# Reshaping a minibinder against an ASCH domain

The target is an ASCH domain-containing protein from the Terrabacteria group.

Target sequence: MSVRQPWAYAILRLGKDVENRANRKGQDAARKQFAHTGPLLIHASTRTAGPEAWREIERLAPGHPLPALGGSDPATQLGAVIGIVTVHTVHTADACSNSRDDYGYCSRWAQPDAAHLMLTQPRVLAHPIYLPGRLGLWSITDALTLAAISRELA

Starting binder: KKIKTVTFKLEVDEEYGKEALINAVLGIVRGYAKYFPDLTATIEVYKEDGVWKADVILVFEVDDD

A model of the two together, with the target as the first chain:
Amino acid sequence: MSVRQPWAYAILRLGKDVENRANRKGQDAARKQFAHTGPLLIHASTRTAGPEAWREIERLAPGHPLPALGGSDPATQLGAVIGIVTVHTVHTADACSNSRDDYGYCSRWAQPDAAHLMLTQPRVLAHPIYLPGRLGLWSITDALTLAAISRELA
Amino acid sequence: KKIKTVTFKLEVDEEYGKEALINAVLGIVRGYAKYFPDLTATIEVYKEDGVWKADVILVFEVDDD
């Protein structure tokens, strides 16, 4: 799954335990589109989020230094598989009733009007596996790319 | 043998710096070059409206099925 930096870094290094996905047809359409539980590769998109994302991360995870994107940390790269997580459940913001912050959601990272993919067990690949990626939830089918990922996860 | 063309774009907001863009371009090109020794790459890097951009065209031979 492709995630725009710096949000991918937040998932892998800053304890961001929710990925928010919207669909123009509404939250339930987003939940169905991203209905997956189990292992999920995190591909850092070839496109960054806007500059406001870094400021929001500083607000939500204060006291953590934010490194330069594309620096020495493999979790800051773009256009690459940079990590893996486990998705343990997917629900809509309207159906969200778990542990929450003061705003009534399952996590301080959770957004309104979205599907919430609940993430655990973040693991950063020591060596990013570069590829352009795709939109949405997608599979890696190239045998050479799969072999490289398998070596990094062994 | 047949010719395959792969095209893609990268975009990095200027606040994040162009080094992230350049590293991603080179990483992807190296990944392809490892398996396609006849690879050619055309890369254009430019800045537009506060965004660093790269347009990449990769051309290489693959075996016929």

All structures and binding effects described here are computer predictions, not laboratory measurements.

## 1. What happens on changing Ala20 to Gln and Ile28 to Phe?

In the binder's helix, Ala20 rests on target Leu69, and Ile28 on Tyr130, Leu131 and Pro132. The pair is computed to be highly unfavorable. No reliable binding arrangement emerges, perhaps because one or both larger side chains crowd the interface.

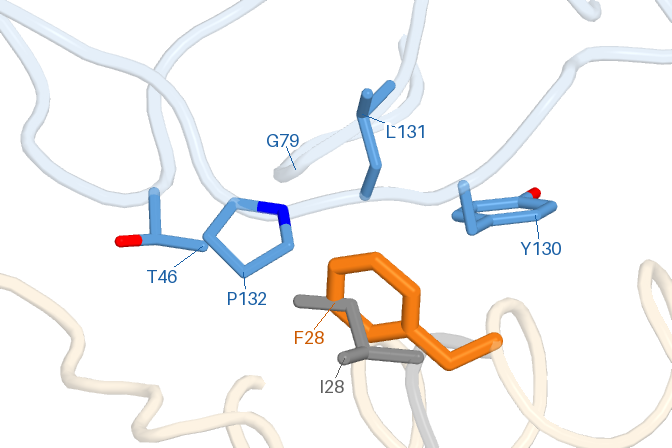
Ile28 to Phe near Tyr130, Leu131 and Pro132, with the old side chain gray, the new one orange and target residues blue. These views use one predicted model apiece and draw its polar contacts as dashes; the discussion ignores those that don't recur across predictions.

## 2. How do Asp13 to Pro and Tyr35 to Leu fare?

Asp13, in the binder's first strand, hydrogen-bonds through its backbone to target Thr48 and touches Pro51; helical Tyr35 contacts Leu144. This mutant is predicted to bind more weakly. Pro13 meets target Pro51 and Trp54, while Leu35 only grazes Tyr130. The binder shifts, breaking Glu11's salt bridge to target Arg47 and loosening the strand pairing, a plausible cause.

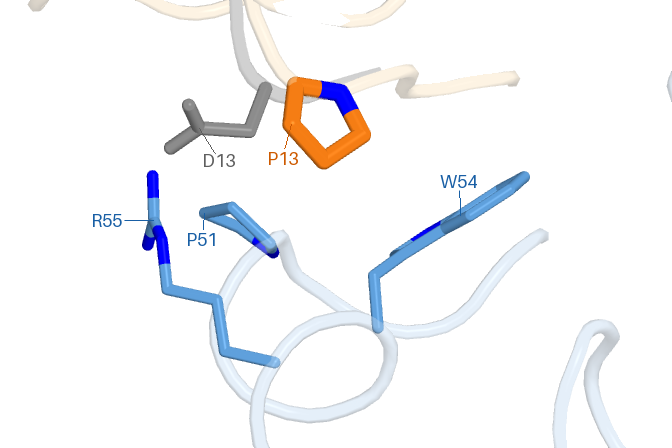
Asp13 to Pro near target Pro51, Trp54 and Arg55, with the old binder overlaid on the new pose.

## 3. What about Glu11 to Lys with Tyr16 to His?

Binder Glu11 pairs its backbone with target Thr46 and Thr48 and forms a salt bridge with Arg47. Loop residue Tyr16 nestles among target Pro6, Thr48, Gly50, Pro51, Trp54 and Leu69. The mutant is far inferior by the score. Lys11 keeps the pairing but brings positive charge beside Arg47, and His16 retains only Trp54 and a backbone bond to Leu69. Repulsion, lost packing or both could be responsible.

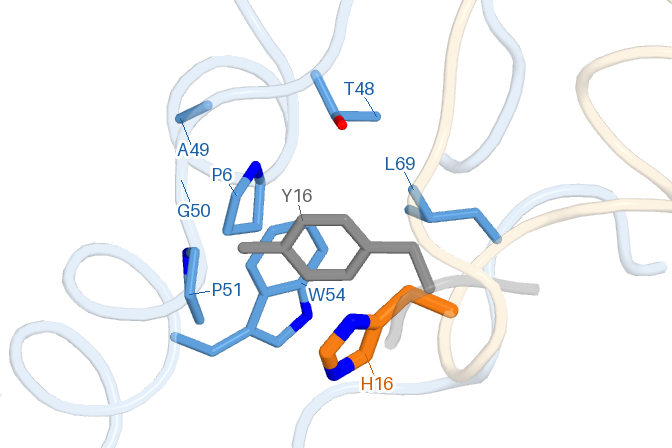
Tyr16 to His among target Pro6, Thr48, Gly50, Pro51, Trp54 and Leu69.

## 4. What does Asp13 to Pro do alone?

This replacement isolates the strand residue bonded to target Thr48. Predicted binding is weaker. Pro13 still touches target Pro51, but the Thr48 bond disappears, and binder Tyr16 leaves Pro6. Proline has no backbone NH to donate, which probably hurts both mutants carrying it.

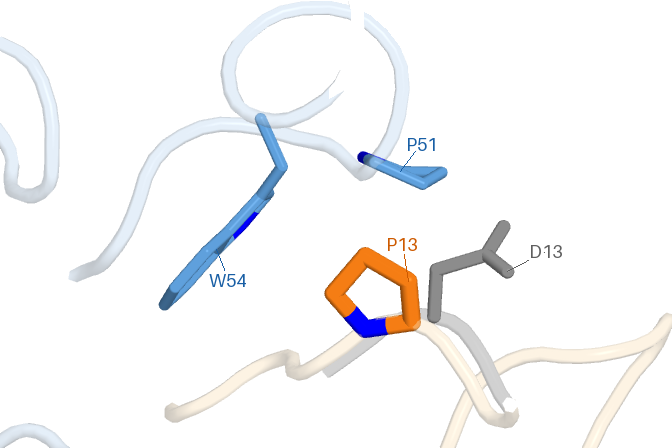
Asp13 to Pro beside target Pro51 and Trp54, with the old binder overlaid on the new pose.

## 5. How does Tyr32 to Arg compare?

Tyr32, on the binder's helix, only brushes target Pro132. The replacement is computed to be about neutral, and the parent sequence stays. Arg32 finds no lasting partner, and there was apparently little contact to lose.

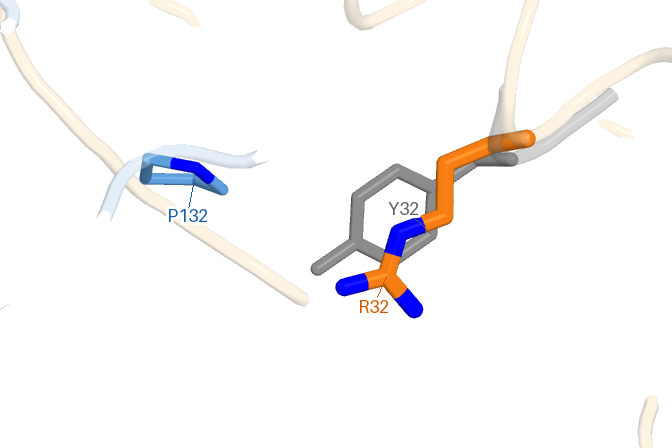
Tyr32 to Arg near target Pro132.

## 6. What follows from Phe8 to Lys and Asn23 to Gln?

Strand residue Phe8 lies against target Pro132, and helical Asn23 hydrogen-bonds to the backbone of target Gly70. Much weaker binding is predicted. Lys8 scarcely reaches Pro132, Gln23 touches Gly70 without bonding, and binder Ile28 loses Leu131 and Pro132. Trading an aromatic ring for a charge at a nonpolar patch is a likely cost, though neither replacement is tested alone.

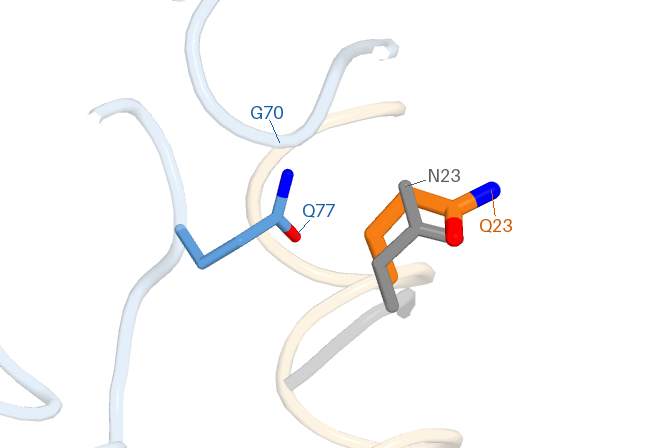
Asn23 to Gln near target Gly70 and Gln77.

## 7. What is the effect of Glu19 to His and Ala20 to Thr?

In the binder's helix, Glu19 skims target Gly70 and Ala20 sits on Leu69. By the score, the mutant is greatly inferior. His19 has no stable contact, while Thr20 bonds to Leu69's backbone and reaches Leu78. These added contacts do not explain the decline, although a branched side chain may fit poorly here.

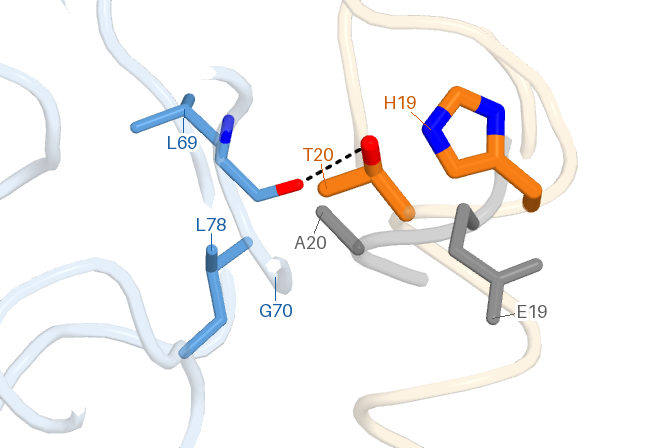
Ala20 to Thr and Glu19 to His near target Leu69, Gly70 and Leu78.

## 8. Where do Asn23 to Asp and Asp55 to Asn lead?

Binder Asn23 bonds to target Gly70's backbone; binder Asp55, in the third strand, has no regular target contact. The mutant is predicted to bind more tightly and becomes the parent sequence. Asp23 merely rests on Gly70, and Asn55 remains unengaged. Elsewhere, binder Lys4 gains a salt bridge to target Asp142, Val6 meets Pro132 and Phe8 meets Gly79, while Leu10 and Ile28 lose some packing. A better-seated first strand may explain the gain, which cannot be assigned to either replacement.

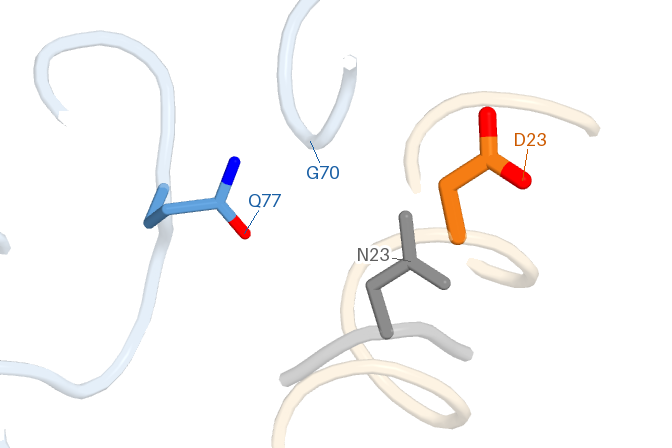
Asn23 to Asp near target Gly70 and Gln77.

## 9. What comes of Leu10 to Trp and Glu11 to Asn?

Binder Leu10 lightly touches target Thr46 and Leu78, next to Glu11 and its salt bridge with Arg47. The combination is computed to be very unfavorable. The model cannot place the binder with confidence; tryptophan's bulk, the missing negative charge or both may be to blame.

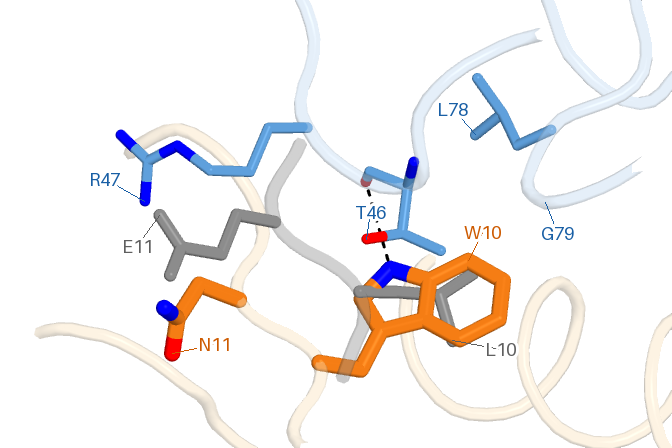
Leu10 to Trp and Glu11 to Asn near target Thr46, Arg47, Leu78 and Gly79.

## 10. How does Glu11 to Pro fare?

Binder Glu11 holds target Thr46 and Thr48 by its backbone and Arg47 by its side chain. This mutant is predicted to bind far more weakly. The binder docks differently, leaving Pro11 without a steady partner. Proline removes both the charge and the backbone NH, probably undoing the strand pairing.

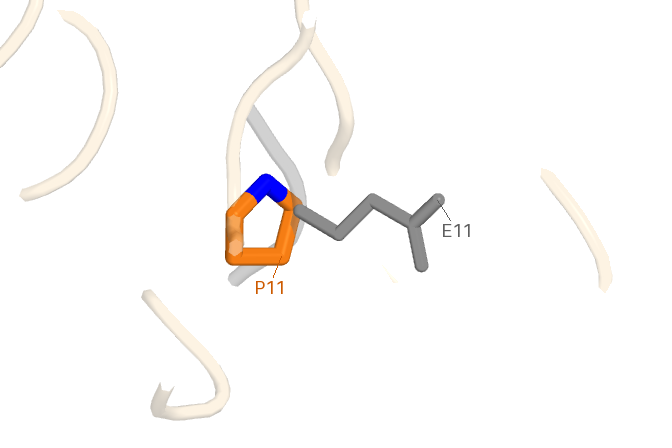
Glu11 to Pro, with the old binder overlaid on the new pose and no target residue close enough to draw.

## 11. What does Lys9 to Val change?

Lys9, in the binder's first strand, bonds to target Thr46 through its backbone. The score rates the mutant as far inferior. Val9 keeps that bond, yet binder Lys4 loses target Asp142, and Phe8 loses Gly79 and Tyr130. The effect seems indirect, since the local contact does not account for it.

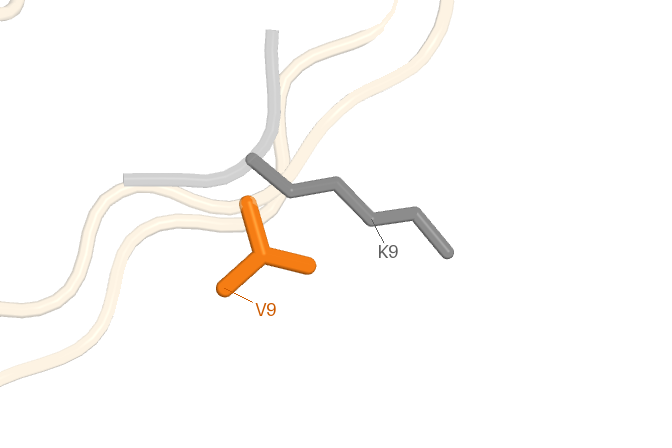
Lys9 to Val, with no target residue close enough to draw.

## 12. What about Glu15 to Asp with Tyr16 to Phe?

In the binder's loop, Glu15 touches target Pro51 and forms a salt bridge with Arg55, while Tyr16 packs around Trp54 and bonds to Gly50's backbone. Together the replacements are computed to be strongly unfavorable. No dependable complex is found. Aspartate has a shorter reach and phenylalanine lacks the hydroxyl, so either could break a polar link.

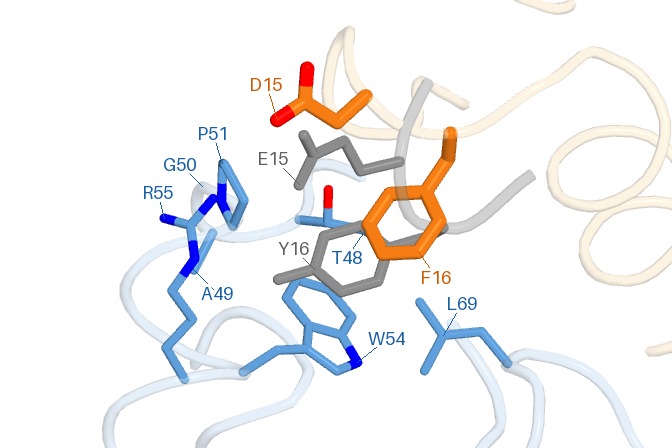
Tyr16 to Phe and Glu15 to Asp near target Gly50, Pro51, Trp54, Arg55 and Leu69.

## 13. What happens with Tyr32 to Leu?

In the current parent sequence, Tyr32 lies against target Tyr130 and hydrogen-bonds to its backbone. The mutant is predicted to bind much more weakly, and its placement is uncertain. Leucine offers neither ring nor hydroxyl. Arginine was probably tolerated earlier because Tyr32 had not yet made these contacts.

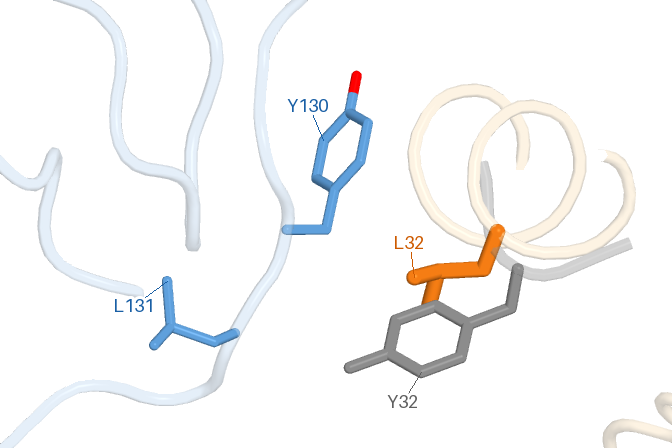
Tyr32 to Leu near target Tyr130 and Leu131, with the mutant overlaid on the earlier design's pose.

## 14. How does Ala20 to Leu compare?

Binder Ala20 presents just a methyl group to target Leu69. The replacement proves markedly inferior by the score. Leu20 reaches Leu78 too, and binder Leu10 and Ile28 regain packing, but the Lys4 salt bridge, Val6's contact with target Pro132 and Phe8's with Gly79 vanish. Extra bulk likely reseats the binder, consistent with the Gln20 and Thr20 mutants.

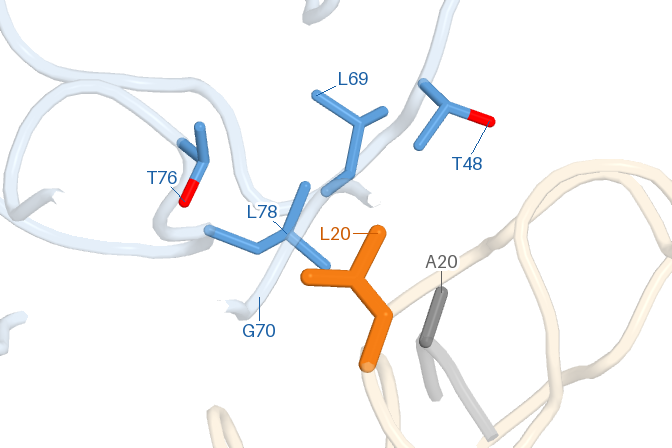
Ala20 to Leu among target Thr48, Leu69, Gly70, Thr76 and Leu78.

## 15. What is the effect of Glu11 to Trp?

This replaces the binder's acidic partner for target Arg47 with a large aromatic group. The change is computed to be highly unfavorable, and no trustworthy binding mode appears. Every replacement tried here removes the negative charge and appears in a much poorer mutant, suggesting that the salt bridge matters.

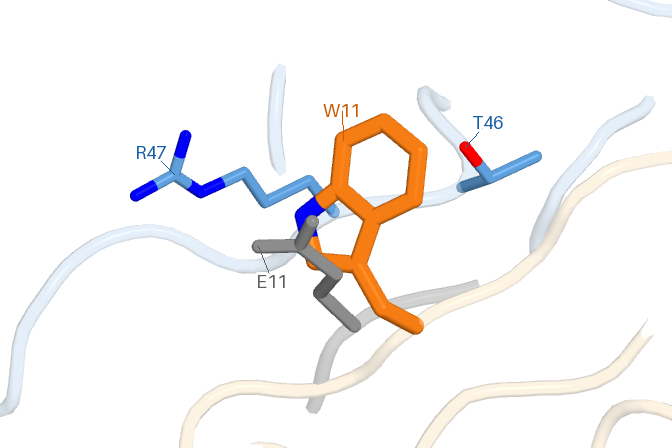
Glu11 to Trp near target Thr46 and Arg47.

## 16. What does Gly27 to Asn do?

Gly27, in the binder's helix, makes only glancing contact with target Tyr130. Tighter binding is predicted, and the replacement is kept. Asn27 hydrogen-bonds to target Gln77 and the backbone of Gly70, and leans on Tyr130. Its amide appears to fill a gap within reach of polar partners.

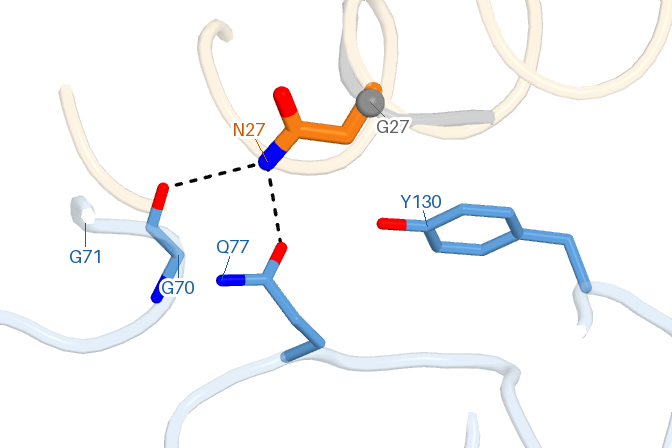
Gly27 to Asn among target Gly70, Gly71, Gln77 and Tyr130.

## The resulting design

The best design carries Asn23 to Asp, Gly27 to Asn and Asp55 to Asn. It is far superior to the start by the score, and its interface is modelled with confidence.

Final binder: KKIKTVTFKLEVDEEYGKEALIDAVLNIVRGYAKYFPDLTATIEVYKEDGVWKANVILVFEVDDD

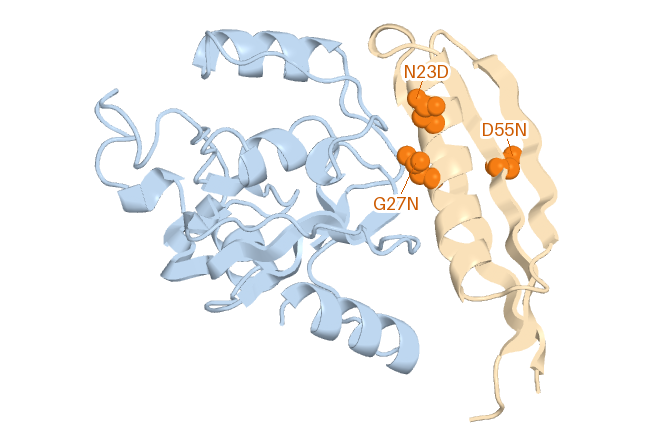
The final complex, with the target pale blue, the binder pale orange and side chains that differ from the start as orange spheres.

## What does this target want from a binder?

The predictions favor a strand whose backbone bonds to target Thr46 and Thr48 through binder positions 9, 11 and 13. Glutamates at 11 and 15 complement target Arg47 and Arg55, and Lys4 complements Asp142. Aromatic residues supply much of the packing: Phe8 against target Tyr130 to Pro132, Tyr16 beside Trp54 and Leu69, Tyr32 on Tyr130, and Phe36 on Leu144.

Along the binder's helix, the predictions favor a small alanine at 20 and a hydrogen-bonding amide at 27, with Asp23 supported only alongside Asn55. They disfavor proline at 11 or 13, valine at 9, loss of the acid at 11, bulk at 20, and removing Tyr32 once it engages the target. Added contacts at one position can cost more elsewhere, so each replacement is best judged across the whole interface.